# Side-chain swaps in a nanobody against a TetR family regulator

The target was a TetR family transcriptional regulator from Paraburkholderia, possibly a single domain of it.

Target sequence: MRRTKEASWETRNQILDAAEHVFLERGVAATTLAQVASSAHVSRGAIYWHFENKSDLFSSMVERIMLPTESFVASIERVCESDPLGRMRAVLIASLRDAACNPRTWRVLNVIFTKCELTDDSGAMLLRCRTAAVELRARLKVALHEAMLKGQLPSALDVEYASTLLQALWAGVLRESLLDSSVIELDRDAERIVETWLDVLRHSHACLTAWHALRQDVAAHLSHA

Starting nanobody, numbered sequentially along the chain: QVQLVESGGGLVQAGGSLRLSCTASGRTSSINLMAWFRQAPGKERDRVSAILPTLPLTWYHDSVKGRFTISRDNAKNTVYLQMNSLKPEDTAVYYCAAVDGRKGYPGNEFDYWGQGTQVTVSS

In silico complex, binder last:
Amino acid sequence: MRRTKEASWETRNQILDAAEHVFLERGVAATTLAQVASSAHVSRGAIYWHFENKSDLFSSMVERIMLPTESFVASIERVCESDPLGRMRAVLIASLRDAACNPRTWRVLNVIFTKCELTDDSGAMLLRCRTAAVELRARLKVALHEAMLKGQLPSALDVEYASTLLQALWAGVLRESLLDSSVIELDRDAERIVETWLDVLRHSHACLTAWHALRQDVAAHLSHA
Amino acid sequence: QVQLVESGGGLVQAGGSLRLSCTASGRTSSINLMAWFRQAPGKERDRVSAILPTLPLTWYHDSVKGRFTISRDNAKNTVYLQMNSLKPEDTAVYYCAAVDGRKGYPGNEFDYWGQGTQVTVSS
């Protein structure tokens, strides 16, 4: 249980801001709490008062960009009950624009995508990211099911495949933008990108639950395809 | 092959209630979505409510939300539509429909349809 004197909110946030920069510069595995404390201009005792260890610090950094997203999603779900596809569209667009326009979101995603080494130590820290990914995909599945029930998406949509595909496309677009922002201009093109993804779900036979049966029928008719 | 049989329609006064049943028979294991539709004379067929087989997710048309409840008894392969506070504009033939996860195509939303049951709400 972390009961902090949140009158020291500024100190906690200064430590998290420093952690974002130090993780980005040195990588997660090479970063020490002492380095973060030095960068934040706080004592080592002060950092341990707020965070148990590096894993706790890393998880708190991730939560700081995830909690506002979760609150926004919940508020949209309550207000736009009659348009599940539109809600999903709005959330996806907002997530891309936040990554483009919010330096904290950009830094944290950059750390997650490019600065976490697959070591024994990093496995525990990546658990928070995996948990977040599972939770986000679960919310996508609910939204996809609601859209299918309303008739906004094909009634035979393969929701497991579609939710996995959307999450992969989202991560891929973000990763490419982090590598070279001139290749993908997220803040300008977020709406076009998301609309492209939704058109795939609306129209692609490959996203339907009958895909394997359909593929076998086509292969049988073509002999060699 | 799946067959859907509706029952429970009839004549009822405004403000009354009816419960429709739709029983599926045949190879029902691949059904992944069921819905109720209605068609009033001279009008297009409209989706009224829908339900998934395993998740607690349902959908209702705005005109019936709060008055109608869709539910499912998987042991009986039956979907119900509890219709409360009925209004004359609810008068229609009600159809049960189902999606076969093995057959779905873009543009074809439902693979199986029942014969329909008449609901008449008098004022």
């Amino acid at each position: 249980m972390r009961r902090t004197k949140e009158a020291s909110w500024e100190t906690r946030n200064q430590i998290l801001d420093a952690a974002e920069h130090v993780f980005l510069e040195r990588g997660v595995a090479a970063t020490t709490l002492a380095q973060v404390a030095s960068s934040a201009h706080v004592s080592r005792g002060a950092i341990y008062w707020h965070f148990e260890n590096k894993s706790d610090l890393f998880s708190s950094m991730v939560e700081r960009i995830m909690l506002p997203t979760e609150s926004f999603v919940a508020s949209i779900e309550r207000v736009c009950e009659s348009d599940p596809l539109g809600r999903m569209r709005a959330v996806l667009i907002a997530s891309l624009r936040d990554a483009a326009c919010n330096p904290r979101t950009w830094r944290v995603l950059n750390v997650i995508f490019t600065k976490c080494e697959l070591t024994d130590d990093s496995g525990a820290m990546l658990l928070r990211c995996r948990t977040a990914a599972v939770e986000l995909r679960a919310r996508l599945k609910v939204a996809l099911h609601e859209a299918m029930l309303k008739g906004q998406l094909p009634s035979a949509l393969d929701v497991e495949y579609a939710s996995t595909l959307l999450q992969a496309l989202w991560a891929g677009v973000l990763r490419e933008s982090l590598l070279d922002s001139s290749v993908i201009e997220l803040d300008r093109d977020a709406e076009r990108i998301v609309e492209t993804w939704l058109d795939v779900l609306r129209h692609s036979h490959a996203c339907l639950t009958a895909w394997h049966a359909l593929r076998q029928d086509v292969a049988a008719h073509l002999s060699h395809a | 092959q799946v067959q859907l049989v509706e029952s429970g329609g009839g004549l009822v006064q405004a403000g009354g209630s009816l419960r429709l049943s739709c029983t599926a028979s045949g190879r029902t294991s691949s059904i992944n979505l069921m819905a109720w539709f209605r068609q009033a004379p001279g009008k297009e067929r409209d989706r009224v409510s829908a339900i998934l087989p395993t998740l607690p997710l349902t959908w209702y048309h705005d005109s019936v939300k709060g008055r109608f409840t869709i539910s499912r008894d998987n042991a009986k392969n039956t979907v119900y539509l509890q219709m409360n506070s009925l209004k004359p504009e609810d008068t229609a033939v009600y159809y049960c429909a189902a999606v076969d996860g093995r057959k779905g195509y873009p543009g074809n939303e439902f693979d199986y349809w029942g014969q329909g049951t008449q609901v008449t709400v008098s004022s």

All structures and effects on binding described here were computed, and none has been tested by experiment.

## CDR1 and CDR3 along the target loops

The first candidate made the swaps T58Y+G104Y+P106H in the starting nanobody, which served as the initial reference. In CDR2, T58 had grazed target L149. In CDR3, G104 had lain lightly against target A156, L208 and A210, while P106 had packed on H205 and L208. The prediction for this combination was that binding went down. No reliable bound arrangement emerged. The added rings may have crowded the interface, but no single swap could be blamed.

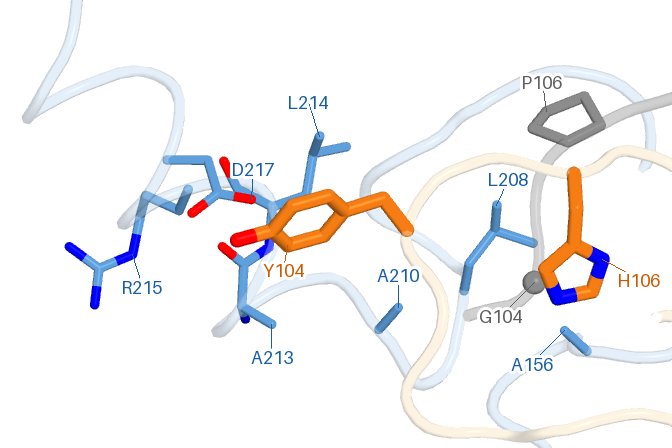
G104Y and P106H laid onto the reference pose near target A156, L208 and A210, with old side chains gray, new ones orange and target residues blue. Throughout, dashed lines are the polar contacts of just the one model drawn; the description keeps to bonds found in a majority of the models.

In L33V+F110I, the CDR1 leucine had rested on target M148 and L149, and the CDR3 phenylalanine had only brushed S155. The modelled hold on the target became looser, and the nanobody could not be placed with confidence. Valine may have been too short to reach the hydrophobic pair, although F110I could also have been responsible.

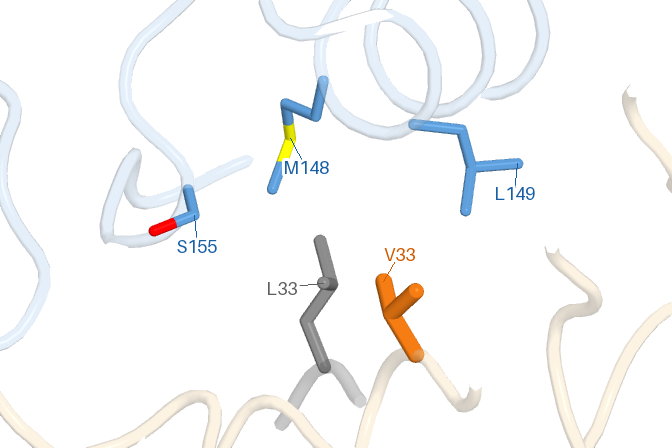
L33V beside target M148, L149 and S155.

E109D+F110W altered neighbouring CDR3 residues that had both made marginal contact with target S155. With these swaps, the complex was predicted to form less readily, and its geometry became uncertain. Such faint contacts did little to explain the loss; a shorter acid and a larger ring may have disturbed the loop itself.

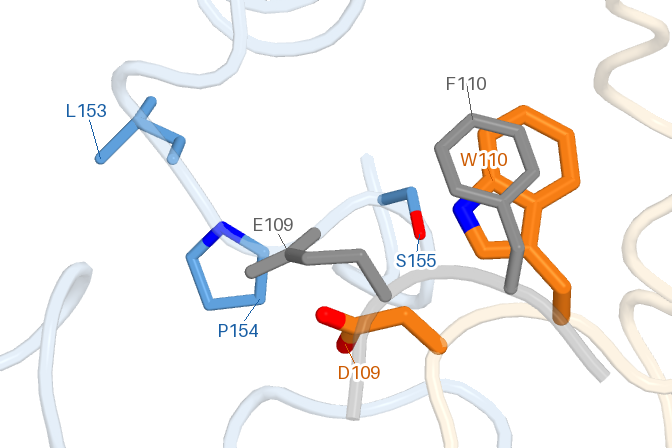
E109D and F110W near target L153, P154 and S155.

G101V added a side chain to a CDR3 glycine whose backbone had hydrogen-bonded to target T209 and to the backbone of A210. Predicted affinity worsened, with no dependable pose. In this version of the loop, a branched residue may have hindered the backbone from adopting the shape those bonds required.

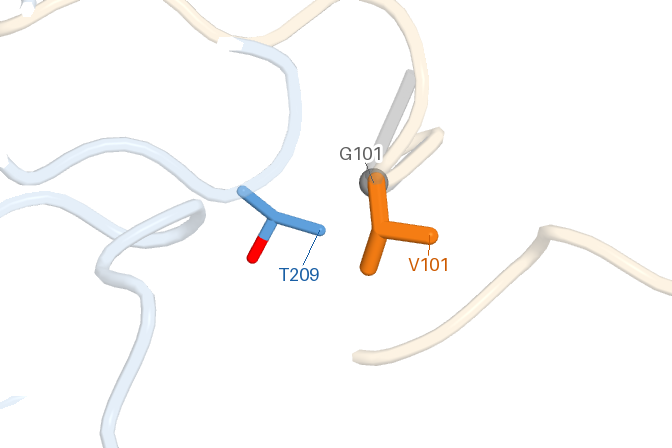
G101V beside target T209.

## CDR1 and CDR2 on the H145–L149 helix

L52Y+G101M replaced the same glycine together with a CDR2 leucine that had packed on target H145 and L149. The calculation put binding down and gave no trustworthy complex. Tyrosine may have been too bulky against the helix, or methionine may have unsettled CDR3. The reference was still the starting nanobody.

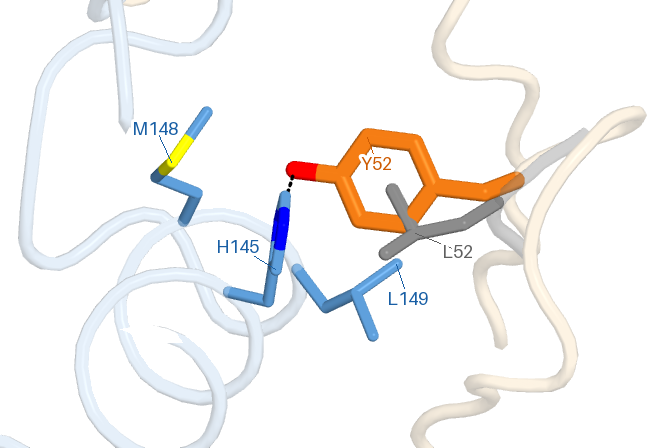
L52Y against target H145, M148 and L149.

L33M changed only the CDR1 leucine lying on target M148 and L149. Its computed effect was a tighter hold. Methionine kept the same partners, so the gain probably came from a better fit of its long, flexible, unbranched side chain to that hydrophobic surface. This candidate became the reference.

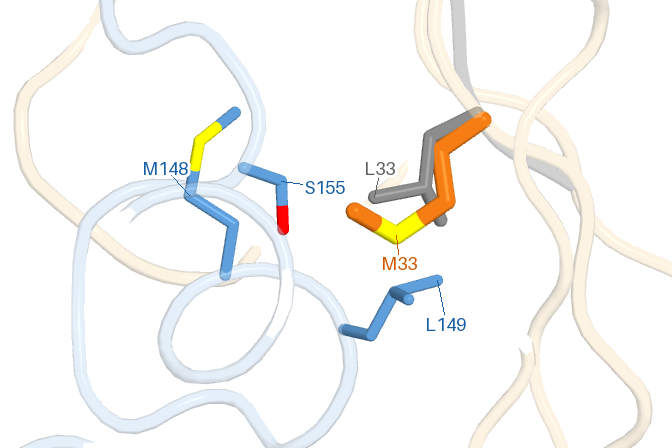
L33M with target M148, L149 and S155.

L57M made the same exchange in CDR2, where the leucine had packed on target H145. Upon this swap, the complex was expected to form more readily. M57 retained H145 and also reached E146 and L149, suggesting that the longer side chain covered more of the helix face. It was carried forward with M33.

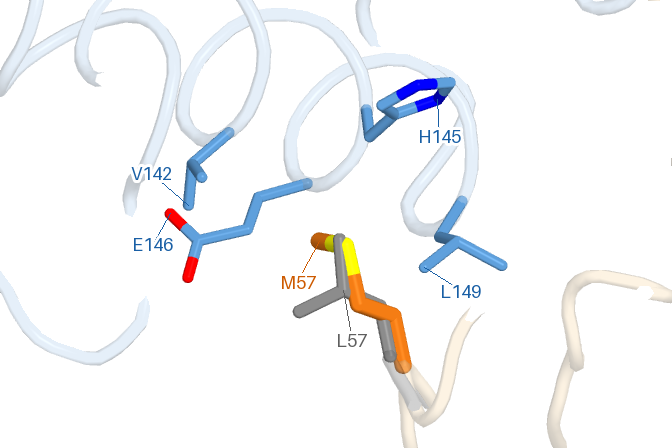
L57M alongside target V142, H145, E146 and L149.

## The end of the helix and the adjoining loops

W59I+N108L removed a CDR2 tryptophan that had lain across target L149 and K150, and a CDR3 asparagine that had packed on G151 and hydrogen-bonded to its backbone. Predicted affinity worsened sharply, and no convincing pose remained. Isoleucine lacks the broad face of tryptophan, and a leucine side chain cannot hydrogen-bond, so either loss could have mattered.

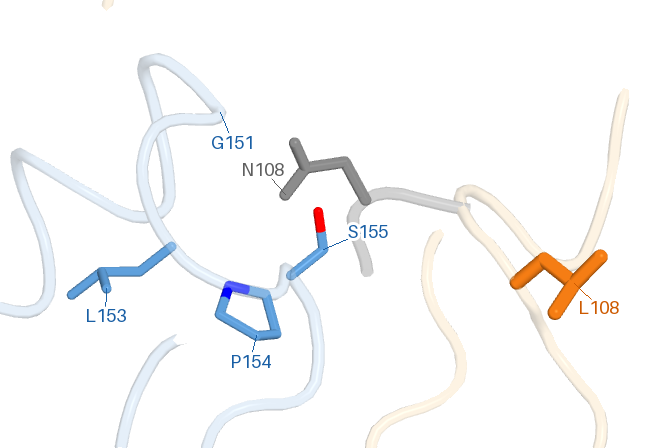
N108L laid onto the reference pose near target G151, L153, P154 and S155.

The next candidate was P53W+T54D+G104N. Neither CDR2 residue had touched the target consistently, and G104 had skimmed target H205, L208, A210 and L214. Here the prediction was that binding went up. W53 and D54 still made no lasting contact, and N104 remained peripheral. Elsewhere, binder N32 and K103 gained hydrogen bonds to target S155, and binder P106 met target P154, while binder M57 and V99 lost their packing on target L149 and A156, respectively. The benefit appeared to be indirect, and all three swaps entered the reference.

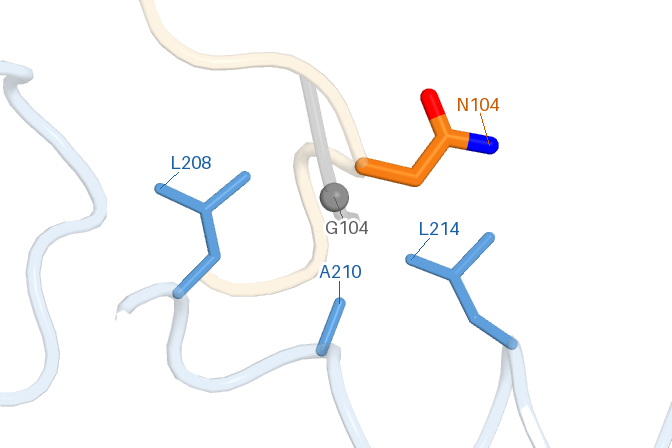
G104N near target L208, A210 and L214.

N104G then reversed one of these, removing an asparagine in slight contact with target H205, L208 and A210. The modelled hold was neither appreciably tighter nor looser. Glycine also touched only lightly, and the contacts just gained and lost elsewhere reverted. The preceding gain therefore seemed to rest on the CDR2 pair, perhaps through loop shape, rather than on the new bonds to target S155. The reference kept N104.

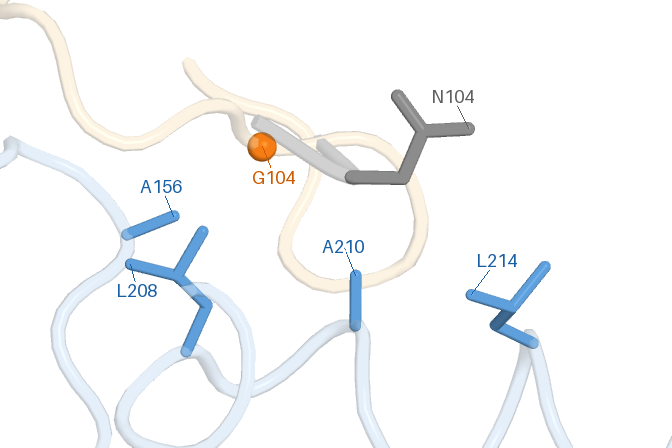
N104G near target A156, L208, A210 and L214.

## CDR3 against the H205–D217 segment

G101V+P106S replaced the glycine whose backbone had bonded to target T209 and the proline that had packed on P154, H203, H205 and L208. With both swaps, the complex was predicted to form more readily. V101 packed on target A156 and T209 and made a backbone-to-backbone hydrogen bond with A210, whereas S106 merely grazed L208. Binder V99 and N104 settled on target A156, and the backbone of binder Y105 bonded to target H205, although binder R47, K103 and G107 each gave up a contact.

Since G101V alone had lowered predicted binding in the starting nanobody, its effect apparently depended on context. Removing the rigid proline may have let the loop accommodate valine, though the intervening swaps could also have helped. Both changes were carried forward.

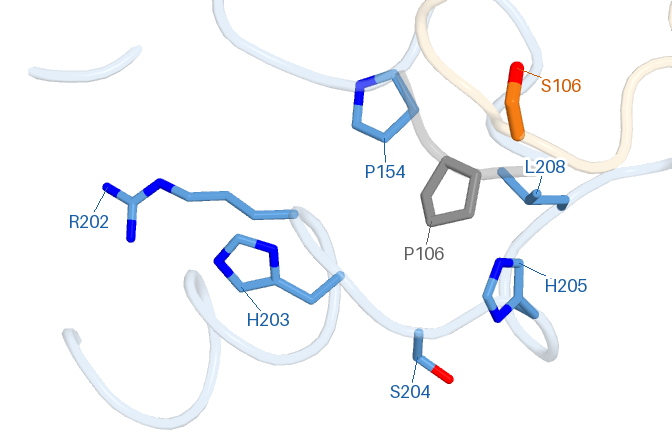
P106S beside target P154, H203, H205 and L208.

R102V exchanged a CDR3 arginine at the fringe of target A210 and A213. Predicted affinity was roughly maintained. Valine touched the same residues just as faintly, while backbone hydrogen bonds shifted elsewhere in the loop. The positive charge seemed to contribute little, and the reference retained R102.

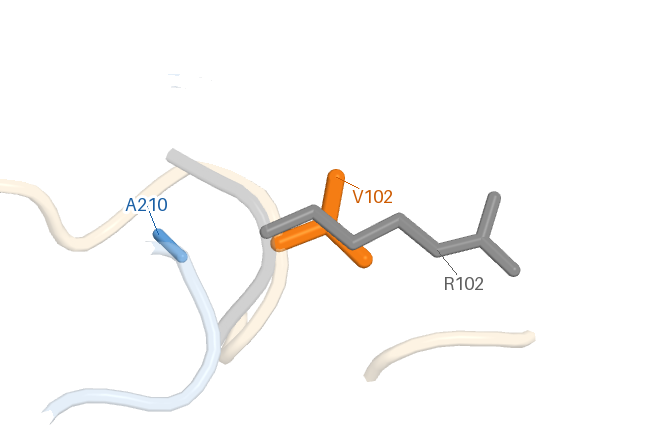
R102V next to target A210.

In M33T+N104G+S106P, the methionine had covered target M148, L149 and S155, the asparagine had packed on A156, and the serine had brushed L208. Computed binding went down steeply. T33 lost target M148 and scarcely reached L149 and S155, and G104 left A156. P106 packed on target H205, but binder Y105 lost its contacts with target H205, A210 and D217. Poorer hydrophobic coverage by CDR1 and a rearranged CDR3 were both plausible causes, and this candidate could not separate them.

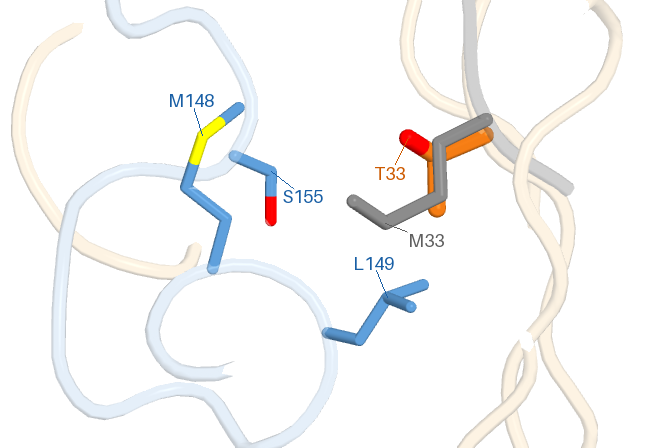
M33T facing target M148, L149 and S155.

## The margins of CDR2 and CDR3

I51D placed an acid where the CDR2 isoleucine had made only glancing contact with target L149. The predicted hold became far looser, and no credible complex was obtained. So small a contact could hardly account for this. The isoleucine at this position usually faces the nanobody core, where a buried charge may have disrupted the support for CDR2.

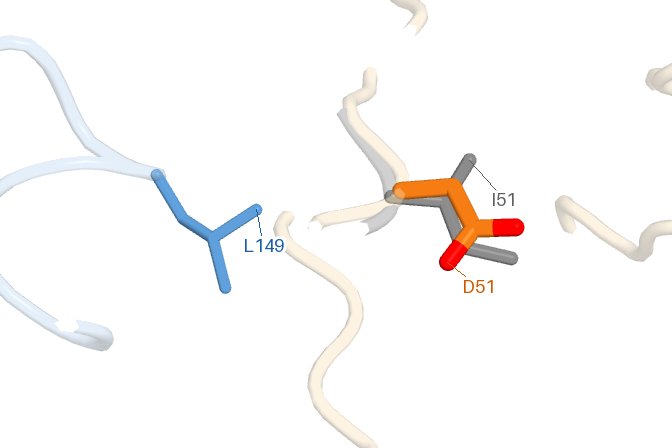
I51D laid onto the reference pose near target L149.

Y105L replaced a CDR3 tyrosine that had packed on target A210 and L214, hydrogen-bonded to D217 and bonded through its backbone to H205. Upon this swap, the complex was expected to form about as readily. Leucine preserved the backbone bond and the packing on A210 but lost L214 and D217, suggesting that these outer contacts were dispensable. The reference kept Y105.

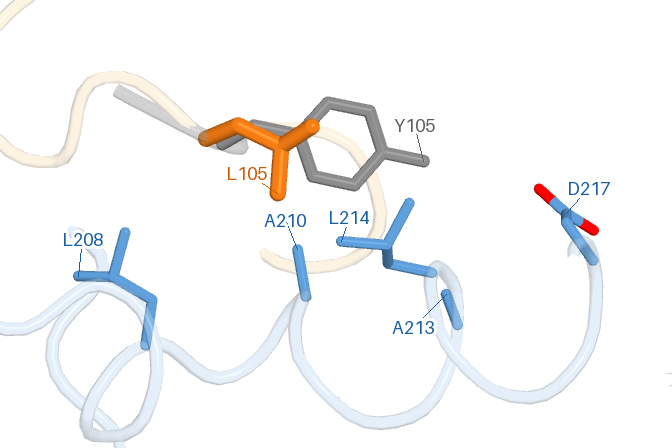
Y105L among target L208, A210, L214 and D217.

## The interface as a whole

The best design carried L33M+P53W+T54D+L57M+G101V+N104 in place of G104, together with P106S. It was predicted to bind far better than the starting nanobody, with a confidently modelled interface.

Final sequence: QVQLVESGGGLVQAGGSLRLSCTASGRTSSINMMAWFRQAPGKERDRVSAILWDLPMTWYHDSVKGRFTISRDNAKNTVYLQMNSLKPEDTAVYYCAAVDVRKNYSGNEFDYWGQGTQVTVSS

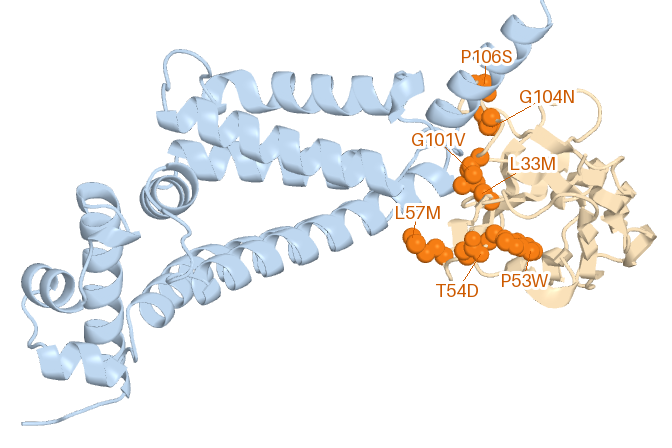
The final complex, with the target pale blue, the binder pale orange and side chains that differ from the start as orange spheres.

On the target helix from H145 to K150, the predictions favored broad hydrophobic coverage centred on L149. Flexible methionines at binder positions 33 and 57 had the clearest support, as each improved predicted binding by itself. Binder L52, L55 and W59 completed this surface, and framework R47 hydrogen-bonded to the backbone of target L149. W53 and D54 appeared to help without touching the target steadily.

Around target S155, A156, H205, T209 and A210, the predictions favored compact side chains and backbone hydrogen bonds. Binder V99, V101 and N104 provided packing, the backbones of V101, Y105 and G107 provided bonds, and the N32 side chain bonded to the backbone of target S155. Valine at 101 was favored only in a later design that also had serine at 106. Position 102 tolerated valine and 105 tolerated leucine, while 104 accepted glycine when tested alone.

The predictions argued most directly against a charge at binder position 51 and against enlarging G101 in the original loop. Short branched residues at 33, bulky rings at 52, 58, 104 or 106, changes at 109 and 110, and the loss of W59 or N108 were also disfavored, but only in combinations that left their individual costs uncertain.